Target sequence, a host attachment protein from Paracoccaceae (possibly a single domain of it): MTTMTRNCWLVVVDGDGAMILENAGTVTAPDLRVIDRIATPGAMGAADRWPAREEASDRARLAETAMVAMLMTRLAFAVRQSRMSRLAIAAPPHLLEAIRTRLDDNLRSRVVIMLPKTLTHHPLEQVVAVINEAMLRAA

Starting sequence, a 72-residue minibinder with three helices: SERRRLFRRLMARMERIYEISPPLSPTQKEGTALFAQILAAAGDPERAARAVRRFDAVADRAEEADERRRRQ

In silico complex, binder last:
Amino acid sequence: MTTMTRNCWLVVVDGDGAMILENAGTVTAPDLRVIDRIATPGAMGAADRWPAREEASDRARLAETAMVAMLMTRLAFAVRQSRMSRLAIAAPPHLLEAIRTRLDDNLRSRVVIMLPKTLTHHPLEQVVAVINEAMLRAA
Amino acid sequence: SERRRLFRRLMARMERIYEISPPLSPTQKEGTALFAQILAAAGDPERAARAVRRFDAVADRAEEADERRRRQ
Repeated sequence: MTTMTRNCWLVVVDGDGAMILENAGTVTAPDLRVIDRIATPGAMGAADRWPAREEASDRARLAETAMVAMLMTRLAFAVRQSRMSRLAIAAPPHLLEAIRTRLDDNLRSRVVIMLPKTLTHHPLEQVVAVINEAMLRAA
Repeated sequence: SERRRLFRRLMARMERIYEISPPLSPTQKEGTALFAQILAAAGDPERAARAVRRFDAVADRAEEADERRRRQ
């Protein structure tokens, strides 16, 4: 039964960025640790004085595109360094689709689940539970 | 268009910064902040050009540091 193992990396994504986690514990006693963060450029609300017009929406989309590109570059590097064997990704649907289009064959072969959920604001215990349940249902 | 080509070029450099810079490093943070300034400068060519030059300088420094490490 495949669950979140020690060498599985978990990536949780929203519009503000991505957080990369590694399980430093075991399958039955997970211990998620943050190993990297990728921030979406200018992911600040009204404080950045971005207008709430179509132009601001276009800028937000470009910034998210940049964040996804940076994330995928970081993950590809981890594979080249043999630091990651398995990968679980949780993201809102539009970001998950952007991630899917940038998966190369080497990285794709390591993805065990792509979950269309935003988990960035959940306690890590809940994140583990959601991912493990989703992996069991997919098996 | 010229704007799409600039965006692609800046994207490629940003990806490179993240590839060769240590995770959570000041270089990654500085590059991200300058990228945001470029996006915010839409409609102000002089402001945008200054932000692009600063961004390119960060990327150049990251490349130079990476080159030194690879020679050692």

The site on the target has a helical part, running from Glu55 to Arg80, where the nonpolar Leu62, Ala63, Ala66, Met70 and Phe77 lie among Arg59, Thr65, Thr73 and Arg74. Strand residues Ile35, Asp36, Ile38 and Ala39 and loop residues Pro41, Gly42, Asp48 and Trp50 complete it. Nothing here is measured: all structures and outcomes are computational predictions. Each variant is built on and compared with the working design, the best sequence up to that point. At first this is the starting sequence, which cannot be placed on the target with confidence.

Carrying p.Phe7Tyr and p.Glu19Pro, both in helix 1, the variant is probably a weaker binder than the working design. Neither sequence has a reliable pose, so contacts offer no explanation. Proline lacks the backbone NH that helical hydrogen bonding uses and may disturb the helix, but its effect cannot be separated from that of the added tyrosine hydroxyl.

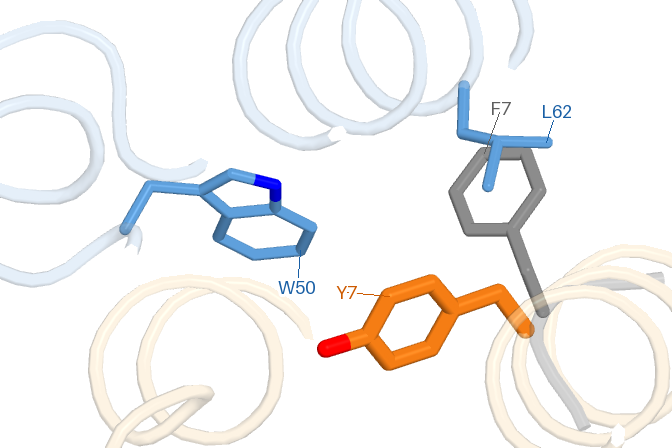
Binder p.Phe7Tyr near target Trp50 and Leu62, with the earlier binder laid onto the variant's pose, the old side chain in gray, the new one in orange and target residues in blue. The close-ups each come from a single predicted structure, whose polar contacts are dashed; a bond that most other predictions lack is treated as absent in the text.

With p.Thr32Ile in helix 2, the binder is predicted to hold the target less firmly. Isoleucine keeps the branched shape of threonine but is larger and has no hydroxyl. The pose is too uncertain to show which difference matters, and Thr32 stays.

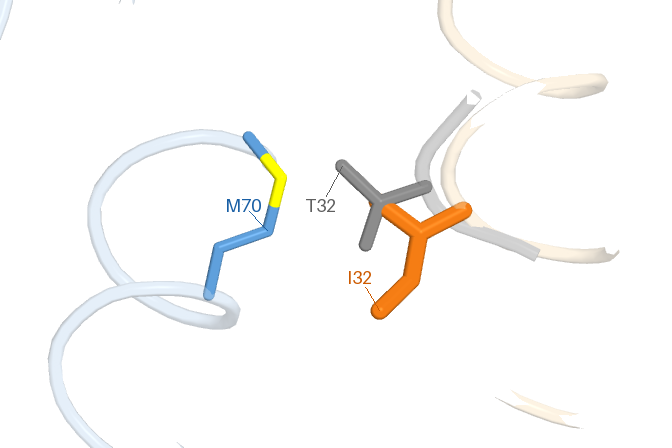
Binder p.Thr32Ile near target Met70, with the earlier binder laid onto the variant's pose.

With p.Ala65Gln in helix 3, the modelled binder appears to bind the target just as tightly. Both residues suit a helix, and no dependable contact can be assigned to either. The substitution is not carried forward.

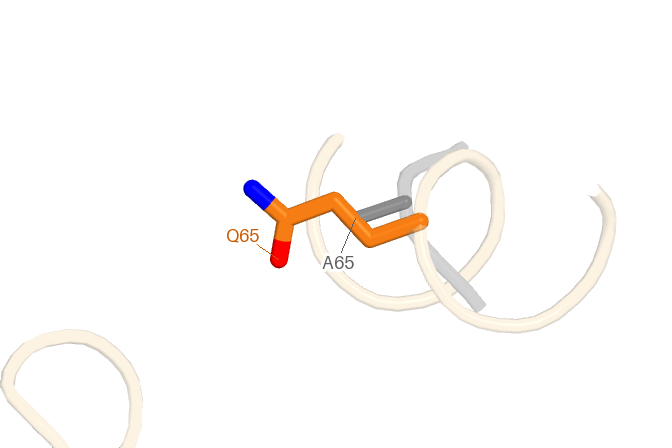
Binder p.Ala65Gln, with no target residue close enough to draw.

Checked in silico, p.Glu19Lys looks neutral. Reversing the charge at this helix 1 position leaves the binder's placement unresolved, and Glu19 is retained.

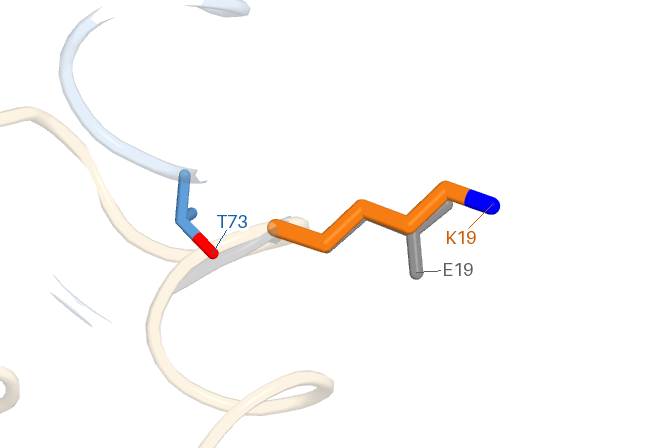
Binder p.Glu19Lys near target Thr73, with the earlier binder superposed on the variant.

For the p.Thr32Arg variant, the computed verdict is an impaired binder. A long, positively charged side chain replaces a short, neutral one in helix 2. Since isoleucine also fares worse, added size may be unwelcome here, although no trustworthy contacts confirm this.

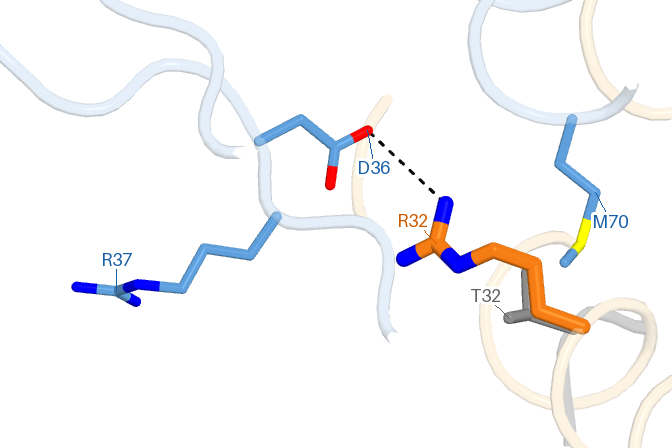
Binder p.Thr32Arg near target Asp36, Arg37 and Met70, with the earlier binder superposed on the variant.

The p.Pro23Lys variant is expected to lose affinity for the target. Removing proline may loosen the loop between binder helices 1 and 2, an inference from chemistry alone because the complex remains poorly defined.

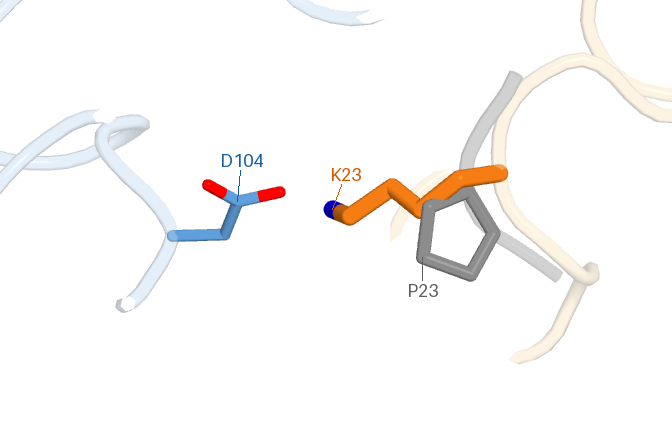
Binder p.Pro23Lys near target Asp104, with the earlier binder laid onto the variant's pose.

Carrying p.Gln28Met, the variant is probably a weaker binder than the working design. A polar amide early in helix 2 gives way to a nonpolar side chain of similar length. Without a credible pose, the predicted loss goes unexplained.

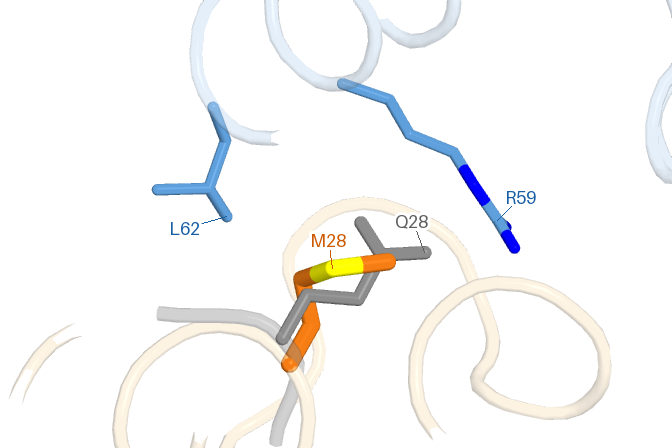
Binder p.Gln28Met near target Arg59 and Leu62, with the earlier binder superposed on the variant.

With p.Glu15Trp in helix 1 and p.Thr32Trp in helix 2, the binder is predicted to hold the target less firmly. The large aromatic rings produce no well-defined interface. The result fits the other enlargements of binder Thr32, although position 15 may also contribute.

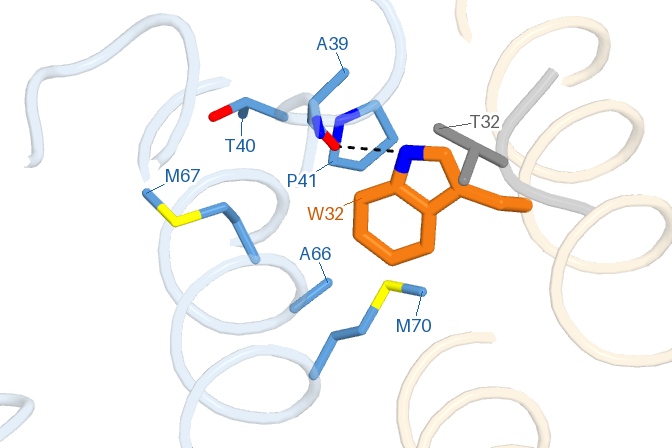
Binder p.Thr32Trp among target Ala39, Thr40, Pro41, Ala66, Met67 and Met70.

With p.Leu24Met in the loop and p.Gln28Met in helix 2, the modelled binder appears to bind the target less tightly. Its placement is again uncertain. Because p.Gln28Met is unfavorable alone, the pair shows only that a flexible methionine at position 24 does not rescue it.

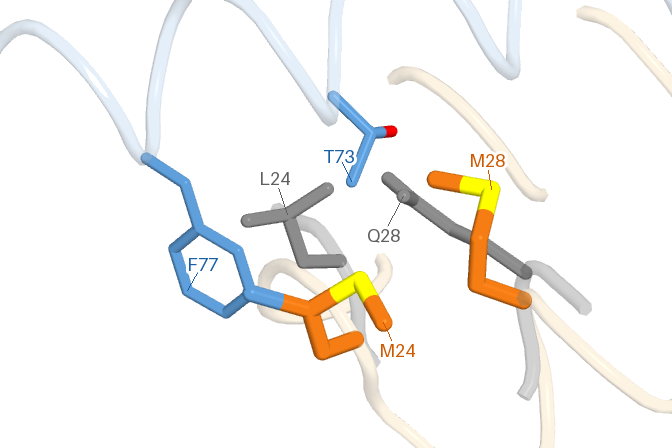
Binder p.Leu24Met and p.Gln28Met near target Thr73 and Phe77, with the earlier binder superposed on the variant.

Checked in silico, p.Tyr18Lys looks like a downgrade. Helix 1 exchanges a broad aromatic surface for a flexible, charged chain, which may pack less well, though neither residue has reliable contacts. The starting sequence remains the working design.

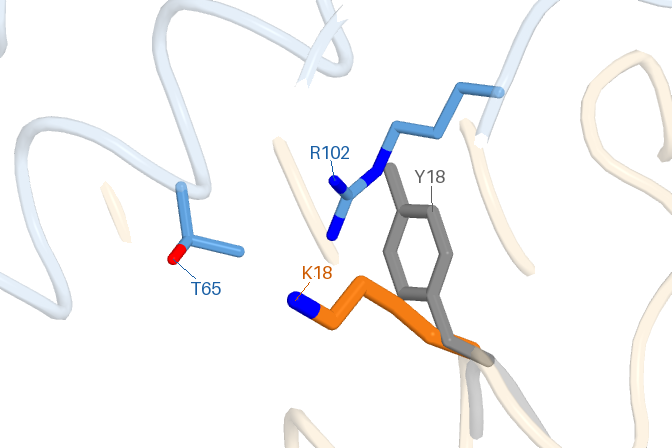
Binder p.Tyr18Lys near target Thr65 and Arg102, with the earlier binder laid onto the variant's pose.

For the variant combining p.Met14Arg and p.Glu19Phe, the computed verdict is an impaired binder. Helix 1 gains a charge at a nonpolar position and a ring at a charged one. No convincing pose emerges, and the loss cannot be assigned to either substitution.

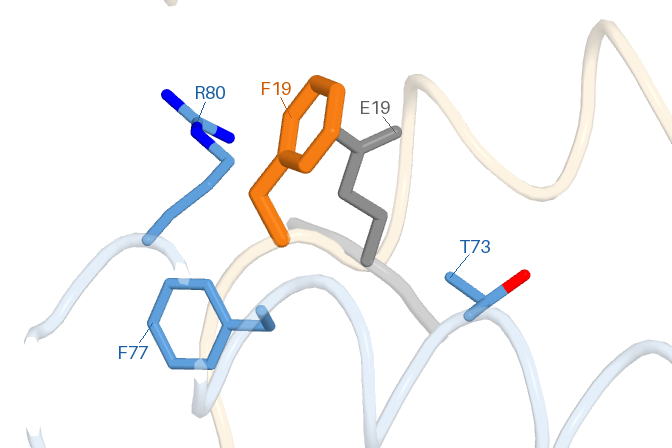
Binder p.Glu19Phe near target Thr73, Phe77 and Arg80.

The p.Ala36Gly variant is expected to gain affinity for the target. The binder can now be placed with confidence, and Gly36 in its helix 2 lightly brushes target Pro41 and Gly42. Glycine usually costs helix stability, so a plausible reading is that removing the methyl group lets the helix settle closer to this target loop. This variant becomes the working design.

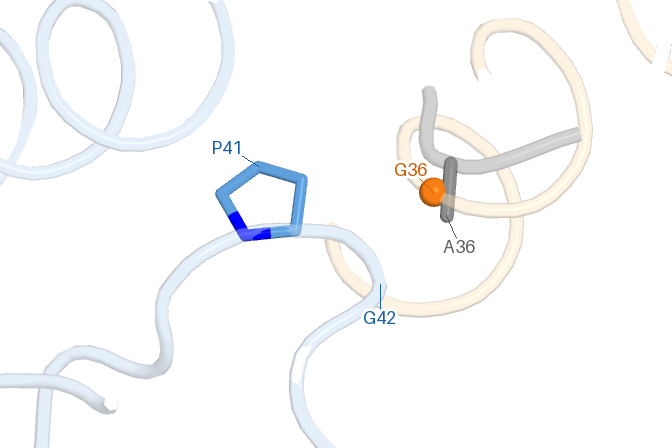
Binder p.Ala36Gly beside target Pro41 and Gly42.

Carrying p.Met11Trp, the variant is probably a far weaker binder than the working design. Met11 in binder helix 1 rests against target Thr65 and Ala66, whereas with tryptophan the predicted complex loses its definition. A slender, flexible methionine can adapt to a closely apposed helix, and a rigid indole probably finds too little room. Met11 stays.

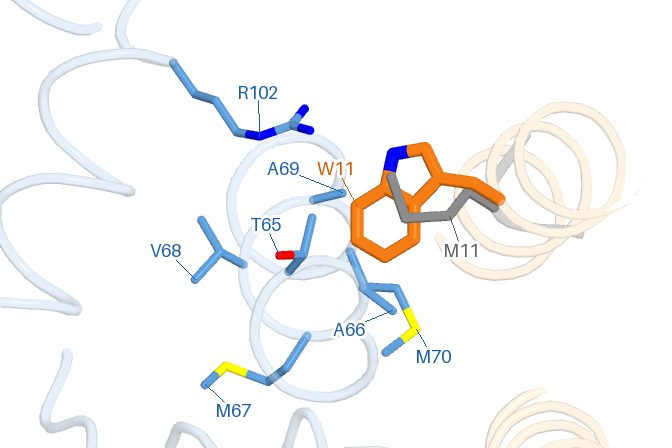
Binder p.Met11Trp near target Thr65 to Met70 and Arg102, with the variant laid onto the earlier design's pose.

With p.Tyr18Phe in helix 1 and p.Phe35Tyr in helix 2, the binder is predicted to hold the target about as firmly. Binder residue 18 still lies against target Ile38 and Met70, and binder residue 35 against target Pro41 and Ala66, suggesting that the rings matter more than the hydroxyls. Elsewhere, binder Arg3 gains a salt bridge to target Asp58, while target Asp36 loses its packing with binder Pro23 and its hydrogen bond to the backbone of binder Leu24. These changes may offset one another, and neither substitution is kept.

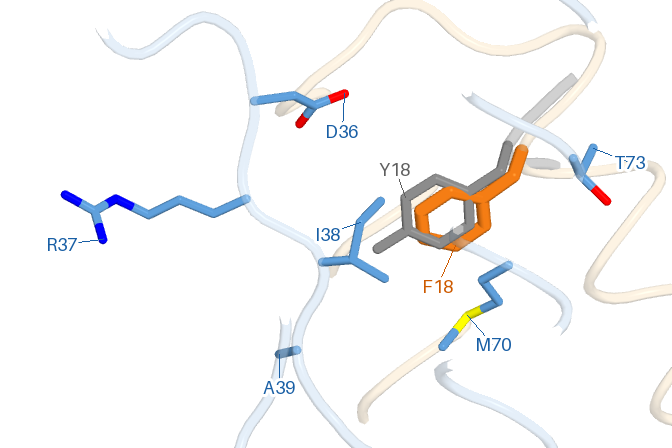
Binder p.Tyr18Phe near target Asp36 to Ala39, Met70 and Thr73.

With p.Gln28Tyr and p.Leu39Met, both in helix 2, the modelled binder appears to bind the target much less tightly. In the working design, Gln28 only grazes target Asp36, and Leu39 sits against target Ala63. The variant has no dependable pose. Branched leucine may cover the small alanine better than methionine does, but the bulky tyrosine could equally be responsible.

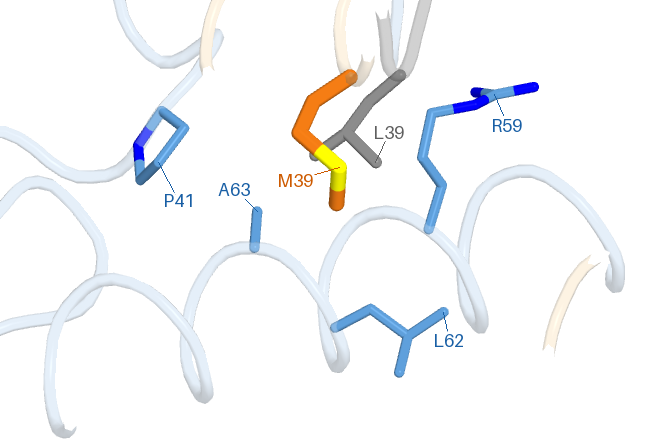
Binder p.Leu39Met near target Pro41, Arg59, Leu62 and Ala63.

Checked in silico, p.Gln28Lys together with p.Leu39Ala looks like a large downgrade. The contacts with target Asp36 and Ala63 again give way to an uncertain placement. Alanine removes most of the leucine's nonpolar surface, and lysine adds a charge. As neither is isolated here, the cause remains open, and binder Gln28 and Leu39 both stay.

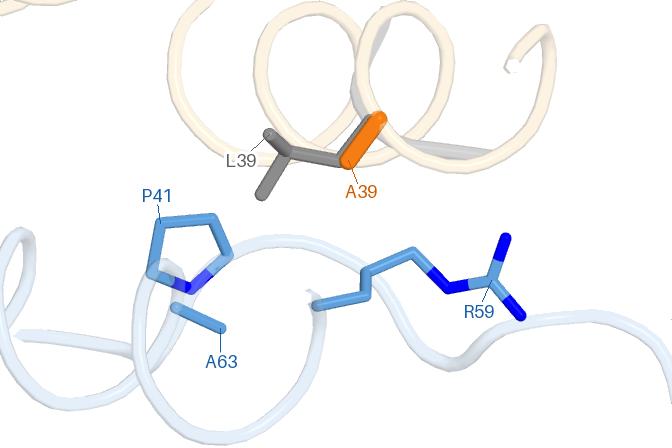
Binder p.Leu39Ala near target Pro41, Arg59 and Ala63.

For the variant combining p.Glu15Lys and p.Leu24Gln, the computed verdict is a greatly improved binder. In binder helix 1, Glu15 lies against target Ala69 and Thr73 and forms a salt bridge with target Arg102, whereas Lys15 keeps only the Ala69 contact. In the binder loop, Leu24 touches target Asp36 and Arg37 and hydrogen-bonds to Asp36 through its own backbone. Gln24 instead forms a hydrogen bond to the backbone of target Arg37.

Elsewhere, binder Glu19 trades a salt bridge with target Arg80 for packing against target Thr73, the backbone of binder Leu39 gains a hydrogen bond with target Arg59, and binder Pro23 leaves target Asp36. An amide may suit the target's exposed backbone better than leucine does, but the gain belongs to the pair, and it comes despite the lost salt bridges. Both substitutions enter the working design.

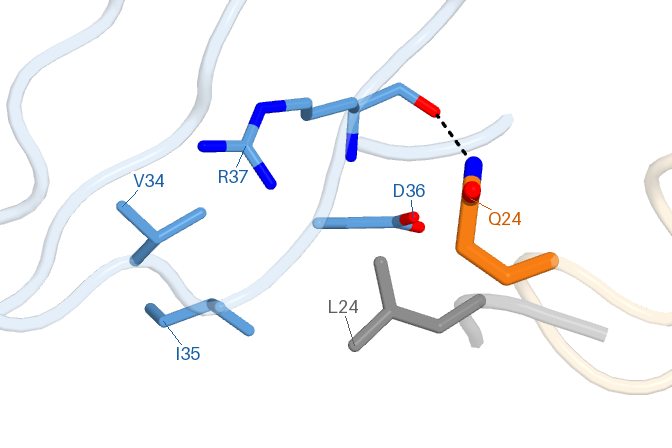
Binder p.Leu24Gln beside target Val34, Ile35, Asp36 and Arg37.

The p.Glu19Asn variant is expected to lose affinity for the target. Binder residue 19 gives up its packing against target Thr73 for a hydrogen bond to target Arg80, and binder Met11 gains contact with target Thr65 and Ala69. These contacts do not readily explain the loss. Asparagine favors helices less than glutamate or the previously tolerated lysine, so helix 1 may be less stable. Glu19 stays.

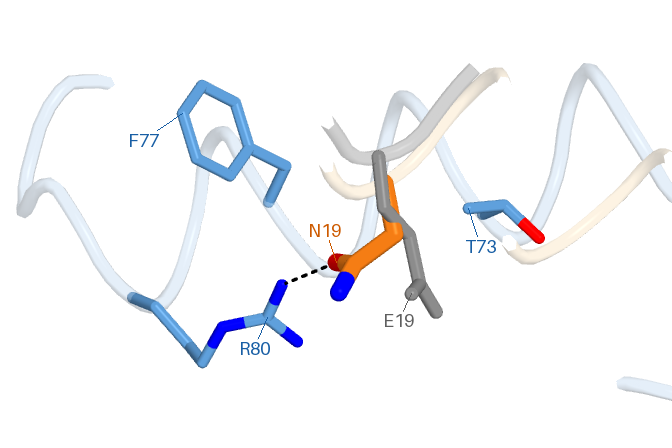
Binder p.Glu19Asn near target Thr73, Phe77 and Arg80.

Carrying p.Met14Leu, the variant is predicted to be a stronger binder than the working design. Both side chains reach from helix 1 to target Met70, and the less flexible leucine may seat the helix more favorably. Binder Met11, Tyr18 and Pro23 gain packing against target Thr65, Thr73 and Arg74, respectively. In exchange, binder Phe7 leaves target Thr65, Tyr18 leaves target Ile38, and Gln24 loses its hydrogen bond to the backbone of target Arg37. The substitution is kept.

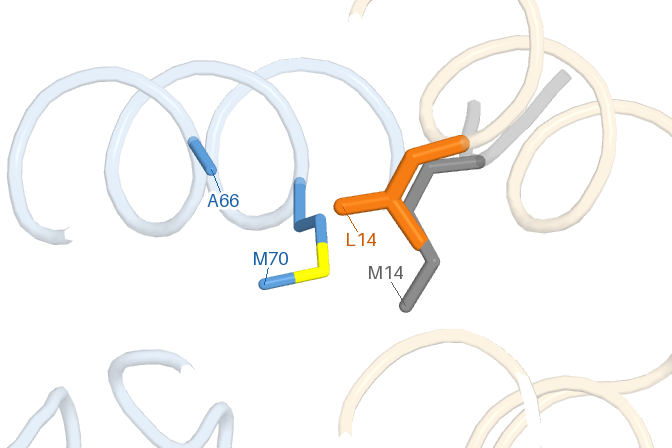
Binder p.Met14Leu near target Ala66 and Met70.

The best design of the series carries p.Met14Leu, p.Glu15Lys, p.Leu24Gln and p.Ala36Gly. Its interface is modelled with confidence, and it is predicted to bind far better than the starting sequence.

Final sequence: SERRRLFRRLMARLKRIYEISPPQSPTQKEGTALFGQILAAAGDPERAARAVRRFDAVADRAEEADERRRRQ

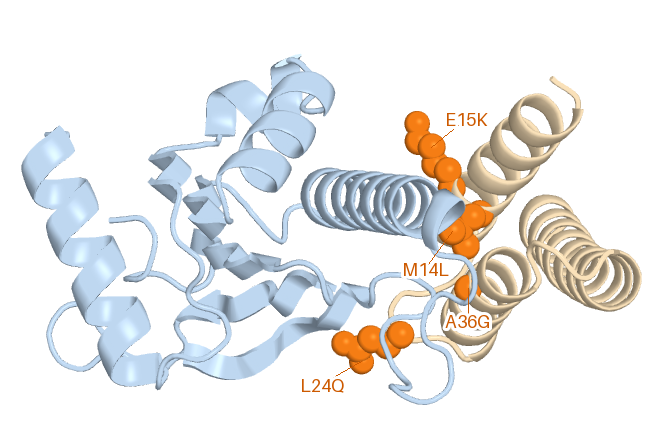
The whole final complex, with the target in pale blue, the binder in pale orange and the side chains that differ from the start as orange spheres.

Against this target, the predictions favor a largely nonpolar face formed by binder helices 1 and 2. From helix 1, Phe7 meets target Leu62, a flexible Met11 meets target Thr65 and Ala66, and Leu14 meets target Met70. An aromatic ring at binder position 18 covers target Met70 and Thr73, and binder Glu19 also rests on that threonine. From helix 2, a compact Thr32 fits against target Ala39, Pro41 and Met70, an aromatic ring at position 35 meets target Pro41 and Ala66, and Leu39 contacts target Trp50, Arg59, Leu62 and Ala63. Glycine is preferred to alanine at binder position 36, probably for clearance.

In the binder's loops, Pro23 lies against target Arg74 and Phe77, and Ala42 against target Arg59. The polar Gln24, favored in combination with Lys15, finally hydrogen-bonds to the backbone of target Ile35 and touches target Asp36.

The predictions disfavor tryptophan at binder position 11, asparagine at 19, and the tested joint replacements of Gln28 and Leu39. On weaker evidence, from variants without a reliable pose, they also disfavor larger residues at 32, lysine at 18 or 23, and methionine at 28. Overall, they appear to reward a close fit more than added bulk or the retention of every salt bridge.